The target is ATP synthase subunit delta from Alphaproteobacteria.

Target sequence: MASEKLTISGLAGRYAVALFDLAKEANALDDVAKDLATLEALLNESAELSNLTQSPIFSREQQGKAMAAVAEKAGLGKLVQNFVAVVANNRRLDQLKNIIKEFSRQLAHHKGEVNASVVTAHKLSDEQLDALKAKLKSMVGSDVNVETEVDESLLGGMVVNIGSRMIDSSLKTKLANLEESMKEVG

Starting nanobody, numbered sequentially along the chain: EVQLVESGGGVVQPGGSLRLSCAASGFAISNYDMYWYRQAAGIERELIASINIVGLARYVDSVKGRFTISRDNSENTMYLQMNSLRAEDTGLYYCARDARGPDDFYVSGSVPGLYWGQGTLVTVSS

Structure prediction before any mutation:
Amino acid sequence: MASEKLTISGLAGRYAVALFDLAKEANALDDVAKDLATLEALLNESAELSNLTQSPIFSREQQGKAMAAVAEKAGLGKLVQNFVAVVANNRRLDQLKNIIKEFSRQLAHHKGEVNASVVTAHKLSDEQLDALKAKLKSMVGSDVNVETEVDESLLGGMVVNIGSRMIDSSLKTKLANLEESMKEVG
Amino acid sequence: EVQLVESGGGVVQPGGSLRLSCAASGFAISNYDMYWYRQAAGIERELIASINIVGLARYVDSVKGRFTISRDNSENTMYLQMNSLRAEDTGLYYCARDARGPDDFYVSGSVPGLYWGQGTLVTVSS
């Protein structure tokens, strides 16, 4: 069960709410999420793009034209292209990564669950799967949608992946400990 | 100092049009959700239209298709174009700004505090 309350924080949160509402009205939440993941990857991988959004030496017009060209070449949908143009016109491109993070947080809240994929050497029984779901829920703090796969080439144990948008370093450590404890039960 | 000054009200016949303006000072309207409210005599103010920071406009059913909210960020002014006016549109019209600043925290779904203008009177009569 997702929390009934969602705290909206700062200017990035306000832009993310506006984008979320637009995407929800257009039945395009997943499409927008995909486009934002593409944009985030570009921002993380390109020092030139990151500098364009952060440096005060670029005019609003230079930033807007450059971002429009990048968004179009990256194949982003029109909704996200228009949104980025608004952010640029309001001189808020420096907040773009934070807006993307806030959108992802709002989308996760909307869905009320965390997705996980689990690969095991042998098919889990229904009882084992329920136990795994309960442990993951305890660690994450919300319901977890678990997708399982069997890979007989594993020597034993399991591999657990939780969506990258929800993982922090302490969660990665807890997952590693869970994976090790499941091996020993085996 | 945050100021909102409405203008453009007046007397108009049914079926007529008016354009209301809300001149803002002390803040940039591009950073805030903005609202139009109206108040008929003896009734609480009612929200009739909103426009968010990305330009998404929303309307109550009673004005949909007849009223259009817009803004001009370069003039720091919000507008309400009112067409096909009816007697029940008579009232005092207020513009309003979300009182929460760009950096404030708030809970999703909470009702915002508002900064209000002084209002402009619209009278629709024969």

All structures and effects on binding described here are computed predictions, plausible but not measured.

## Mutant 1: L56Q and Y106R

The nanobody takes two swaps, L56Q in CDR2 and Y106R in CDR3. The starting design, which is the first baseline, cannot be placed reliably on the target, so neither old residue has known partners. The mutant scores below it and is dropped. Its placement is also uncertain, and the loss cannot be assigned to either swap.

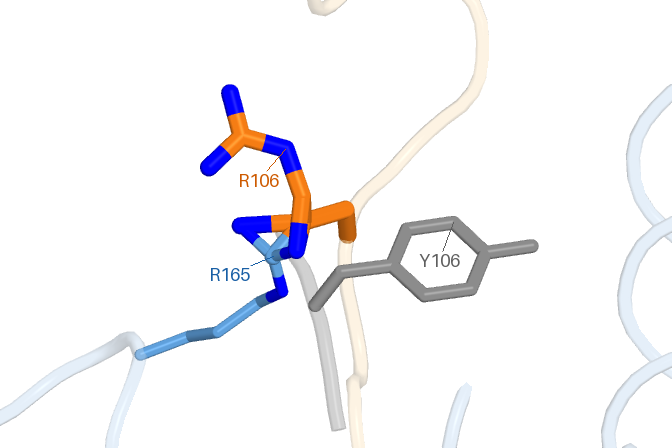
Y106R near target R165, with the old binder laid onto the new pose, the old side chain gray, the new one orange and the target blue. Only one of the repeated predictions is pictured each time, with dashes for its possible hydrogen bonds; a bond that most other predictions lack is treated as absent in the text.

## Mutant 2: V107I

V107I adds a carbon to a CDR3 side chain whose contacts are unknown. Predicted binding is about the same, and the baseline stays. No dependable binding mode emerges to explain the result.

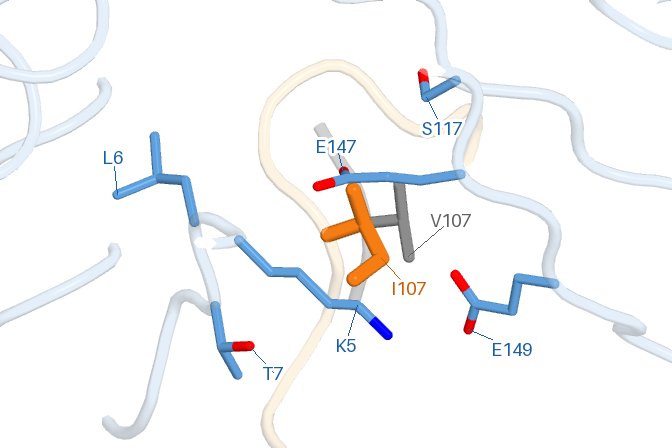
V107I near target K5, L6 and T7, with the old binder laid onto the new pose.

## Mutant 3: Y106W

Y106W replaces the binder's tyrosine, still without assignable partners, with a larger aromatic side chain. The mutant scores about level with the baseline and is set aside. Where the indole would sit remains uncertain.

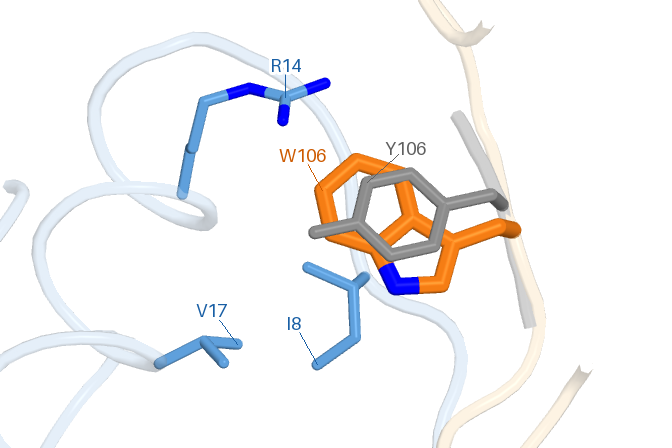
Y106W with target I8, R14 and V17.

## Mutant 4: Y106F

Y106F removes only the hydroxyl from the same tyrosine. The modelled interaction is essentially unchanged, so tyrosine stays. The complex is too poorly defined to show what the hydroxyl does.

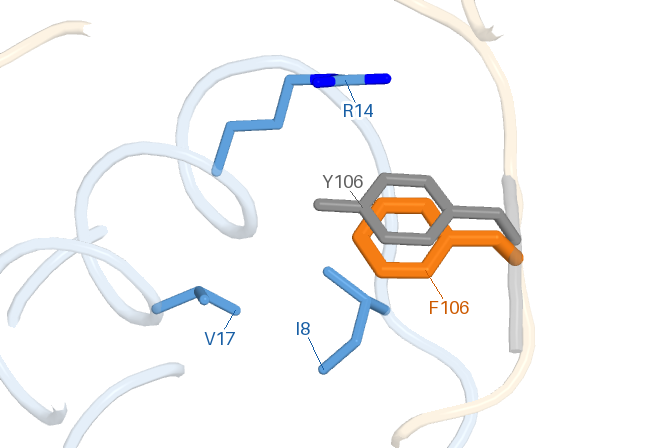
Y106F beside target I8, R14 and V17.

## Mutant 5: S30N

In CDR1, S30N puts an amide in place of a serine with no established contacts. Predicted binding hardly moves, and the swap is not kept. The nanobody still has no settled position on the target.

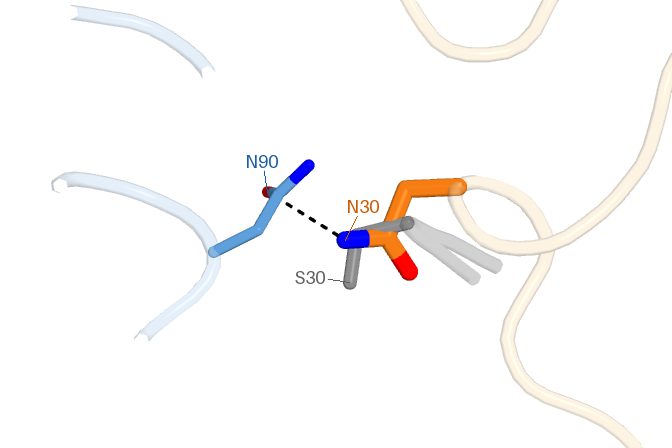
S30N with target N90.

## Mutant 6: V54I

V54I lengthens a branched hydrophobic residue in CDR2 whose partners are likewise unknown. The mutant scores far above the baseline and replaces it.

The complex is now well defined, with binder I54 nestled against the target's helical residues Y15, A18, F83 and V86. The extra carbon probably lets it fill this hydrophobic patch more completely than valine can, anchoring the nanobody.

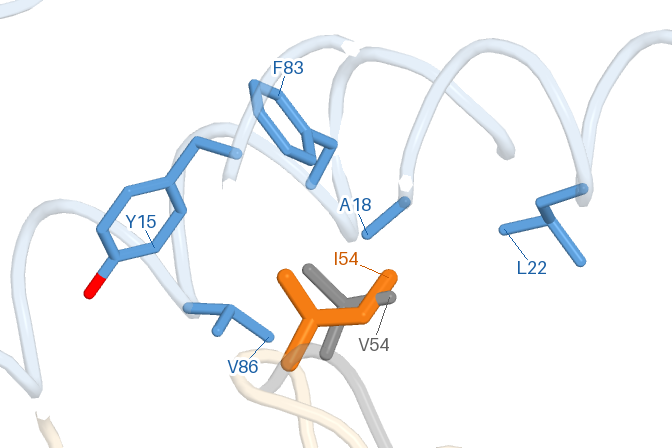
V54I among target Y15, A18, L22, F83 and V86.

## Mutant 7: I54A and P102Y

I54A shortens the isoleucine on that patch. P102Y replaces a CDR3 proline that rests against target L11 and shares a backbone hydrogen bond with it. Predicted binding is far weaker, and both swaps are discarded.

The nanobody can no longer be placed with confidence. Emptying the hydrophobic patch would fit the poor showing of valine there, but the bulky new tyrosine could also be responsible.

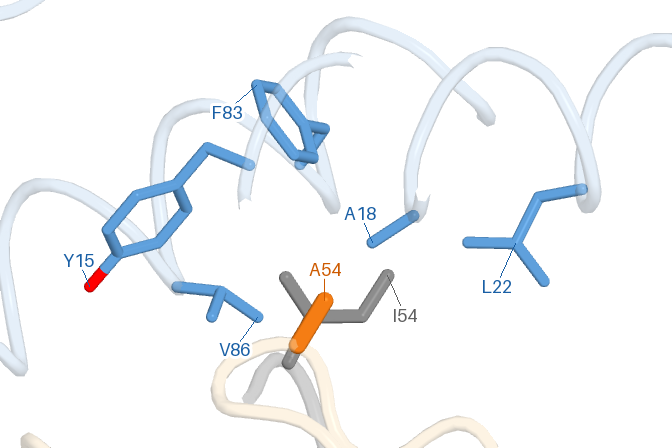
I54A facing target Y15, A18, L22, F83 and V86.

## Mutant 8: Y106I

Binder Y106 lies against target I8, and their backbones are hydrogen bonded. With Y106I the modelled interaction gets weaker, so the baseline stands.

Isoleucine keeps both contacts and also touches target R14, but binder S108 loses its packing against target I8. The aromatic ring may help seat this stretch of CDR3 along the target strand. An added contact need not be a net gain.

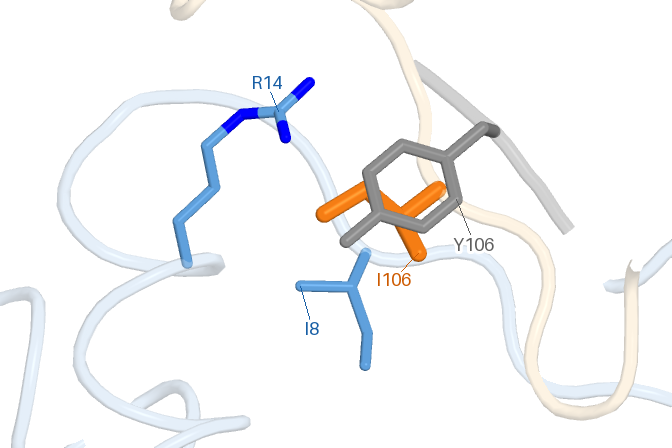
Y106I with target I8 and R14.

## Mutant 9: D98L

D98L puts a hydrophobic side chain in place of the CDR3 aspartate that forms a salt bridge with target R14. This mutant scores far below the baseline and is dropped.

Leucine only grazes the arginine. Binder R100 also ceases to crowd target R14 with its own positive charge, but any relief seems small beside the likely cost of leaving that arginine without its acidic partner.

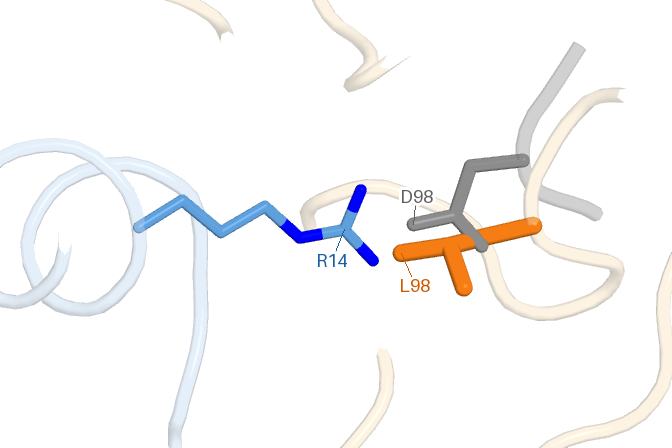
D98L opposite target R14.

## Mutant 10: F105D

F105D exchanges a CDR3 phenyl ring, which leans on target T7 and S9, for a carboxylate. Predicted binding is stronger, and the mutant becomes the baseline.

The aspartate stays against target S9, hydrogen bonding to it and to the backbone of target G10. Binder Y106 also gains contact with target R14. This polar stretch probably suits a hydrogen bond acceptor better than a nonpolar ring.

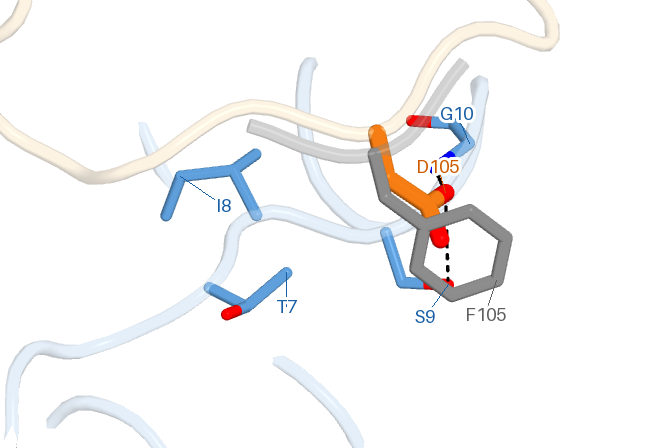
F105D alongside target T7, I8, S9 and G10.

## Mutant 11: S108L

Binder S108, in CDR3, touches target L6 and I8 and pairs with the L6 backbone through a hydrogen bond. S108L leaves the modelled interaction about where it was, and the baseline is unchanged.

Leucine keeps the same contacts, while binder D105 loses its bond to target G10. A little extra hydrophobic burial may offset that loss.

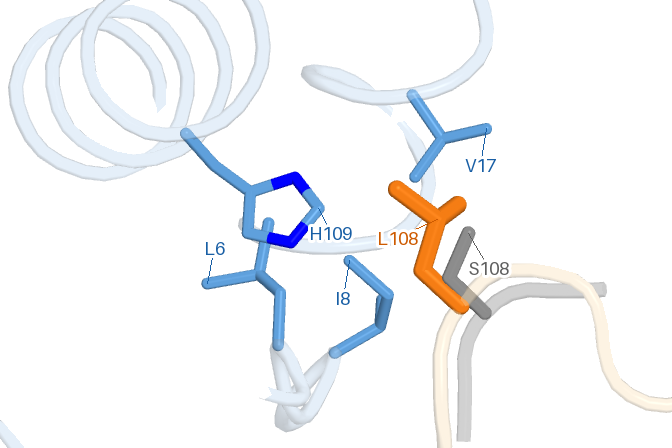
S108L with target L6, I8, V17 and H109.

## Mutant 12: L56T and S108L

L56T shortens a CDR2 leucine that sits against target L22, and S108L again replaces the serine beside target L6 and I8. The pair scores above the baseline, and both swaps are carried forward.

Binder T56 only brushes target L22, while binder L108 keeps the serine's contacts and reaches target V17. Since S108L alone makes little difference, L56T appears to matter, by itself or in combination. Its reduced contact does not explain why.

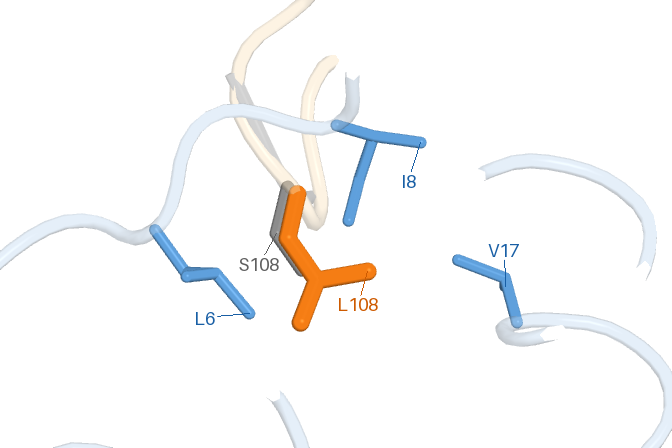
S108L in the double mutant, with target L6, I8 and V17.

## Mutant 13: S30V and V107Y

S30V replaces a CDR1 serine that has no lasting contact with the target, and V107Y enlarges a CDR3 valine lying against target K5. The modelled interaction gets stronger, making this the new baseline.

Binder V30 now meets target N90, and binder Y107 stays on target K5. Elsewhere, binder P102 regains packing against target L11, while the backbone of binder G101 loses a hydrogen bond to target R14. The valine may add buried surface and the ring may cover more of the lysine's aliphatic chain, but neither swap is tested alone.

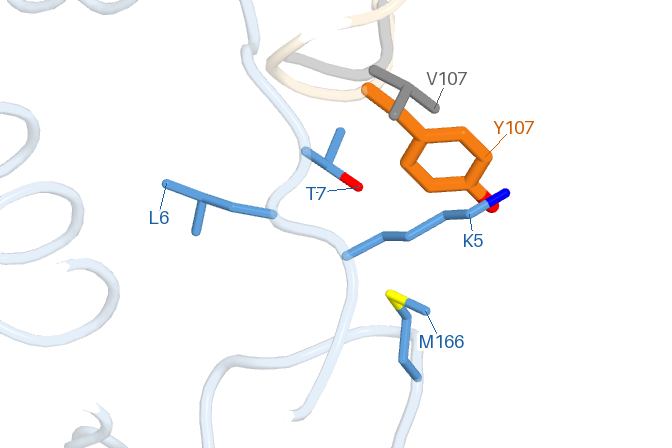
V107Y with target K5, L6, T7 and M166.

## Mutant 14: V30Q and T56D

V30Q replaces the valine on target N90 with a longer, polar residue, and T56D puts a charge where threonine skims target L22. Predicted binding is far weaker, and neither swap is kept.

Binder Q30 finds no stable partner, D56 remains at the fringe of target L22, and binder D105 loses its hydrogen bond to target S9. Lost packing and a carboxylate beside a hydrophobic residue are both plausible costs, which this mutant cannot separate.

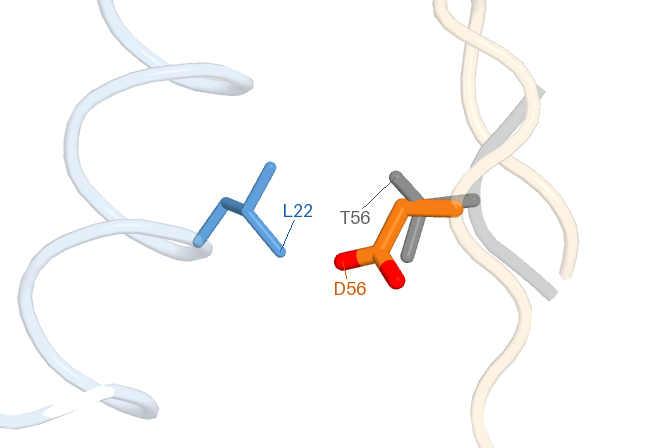
T56D beside target L22.

## Mutant 15: N52Q

N52Q adds a methylene to a CDR2 asparagine in faint contact with target A18. The mutant scores below the baseline, so asparagine stays.

Glutamine presses against target A18 and hydrogen bonds to target D21, but the backbone of binder I53 loses its bond to target N90. The longer side chain may win its contacts by shifting the loop that carries the binder's I54 anchor.

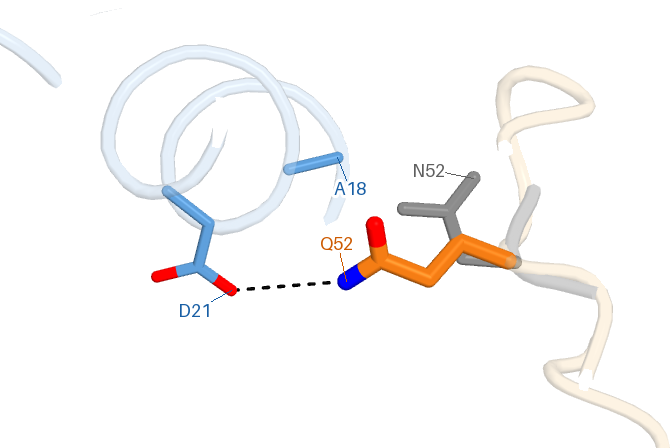
N52Q with target A18 and D21.

## The resulting design

The best design overall is mutant 13, which carries S30V, V54I, L56T, F105D, V107Y and S108L. Its predicted binding is far stronger than that of the start, and its interface is modelled with confidence.

Final sequence: EVQLVESGGGVVQPGGSLRLSCAASGFAIVNYDMYWYRQAAGIERELIASINIIGTARYVDSVKGRFTISRDNSENTMYLQMNSLRAEDTGLYYCARDARGPDDDYYLGSVPGLYWGQGTLVTVSS

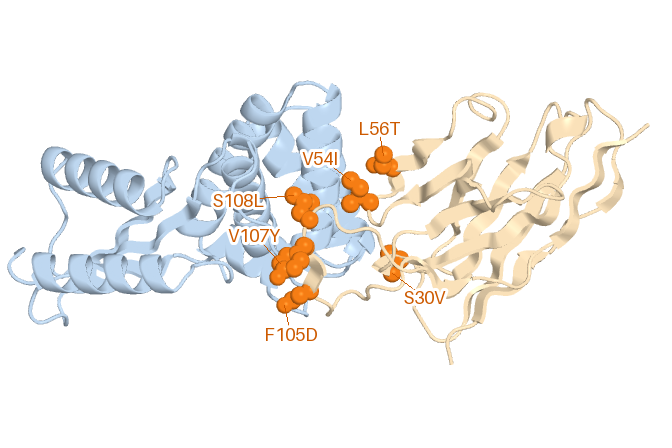
The whole complex, with the target pale blue, the binder pale orange and the side chains that differ from the start as orange spheres.

## What the target wants

Above all, the predictions favor isoleucine at binder position 54, on the patch formed by target Y15, A18, L22, F83 and V86, and aspartate at binder position 98, paired with target R14. Around them, binder I53 lies against target R14 and Y15, and binder R58 forms a salt bridge with target E25.

CDR3 follows the target's N-terminal segment, with the backbones of binder P102, Y106 and L108 hydrogen bonded to those of target L11, I8 and L6. Here the favored binder has a small hydrogen bond acceptor at 105 and an aromatic ring at 106. Binder V30, T56, Y107 and L108 are favored too, though only as members of paired swaps.

In the binder, the predictions argue against a smaller residue at 54, loss of the charge at 98, isoleucine at 106 and a longer amide at 52. Less certainly, because each comes with another swap, they disfavor glutamine at 30, glutamine or aspartate at 56, tyrosine at 102 and arginine at 106.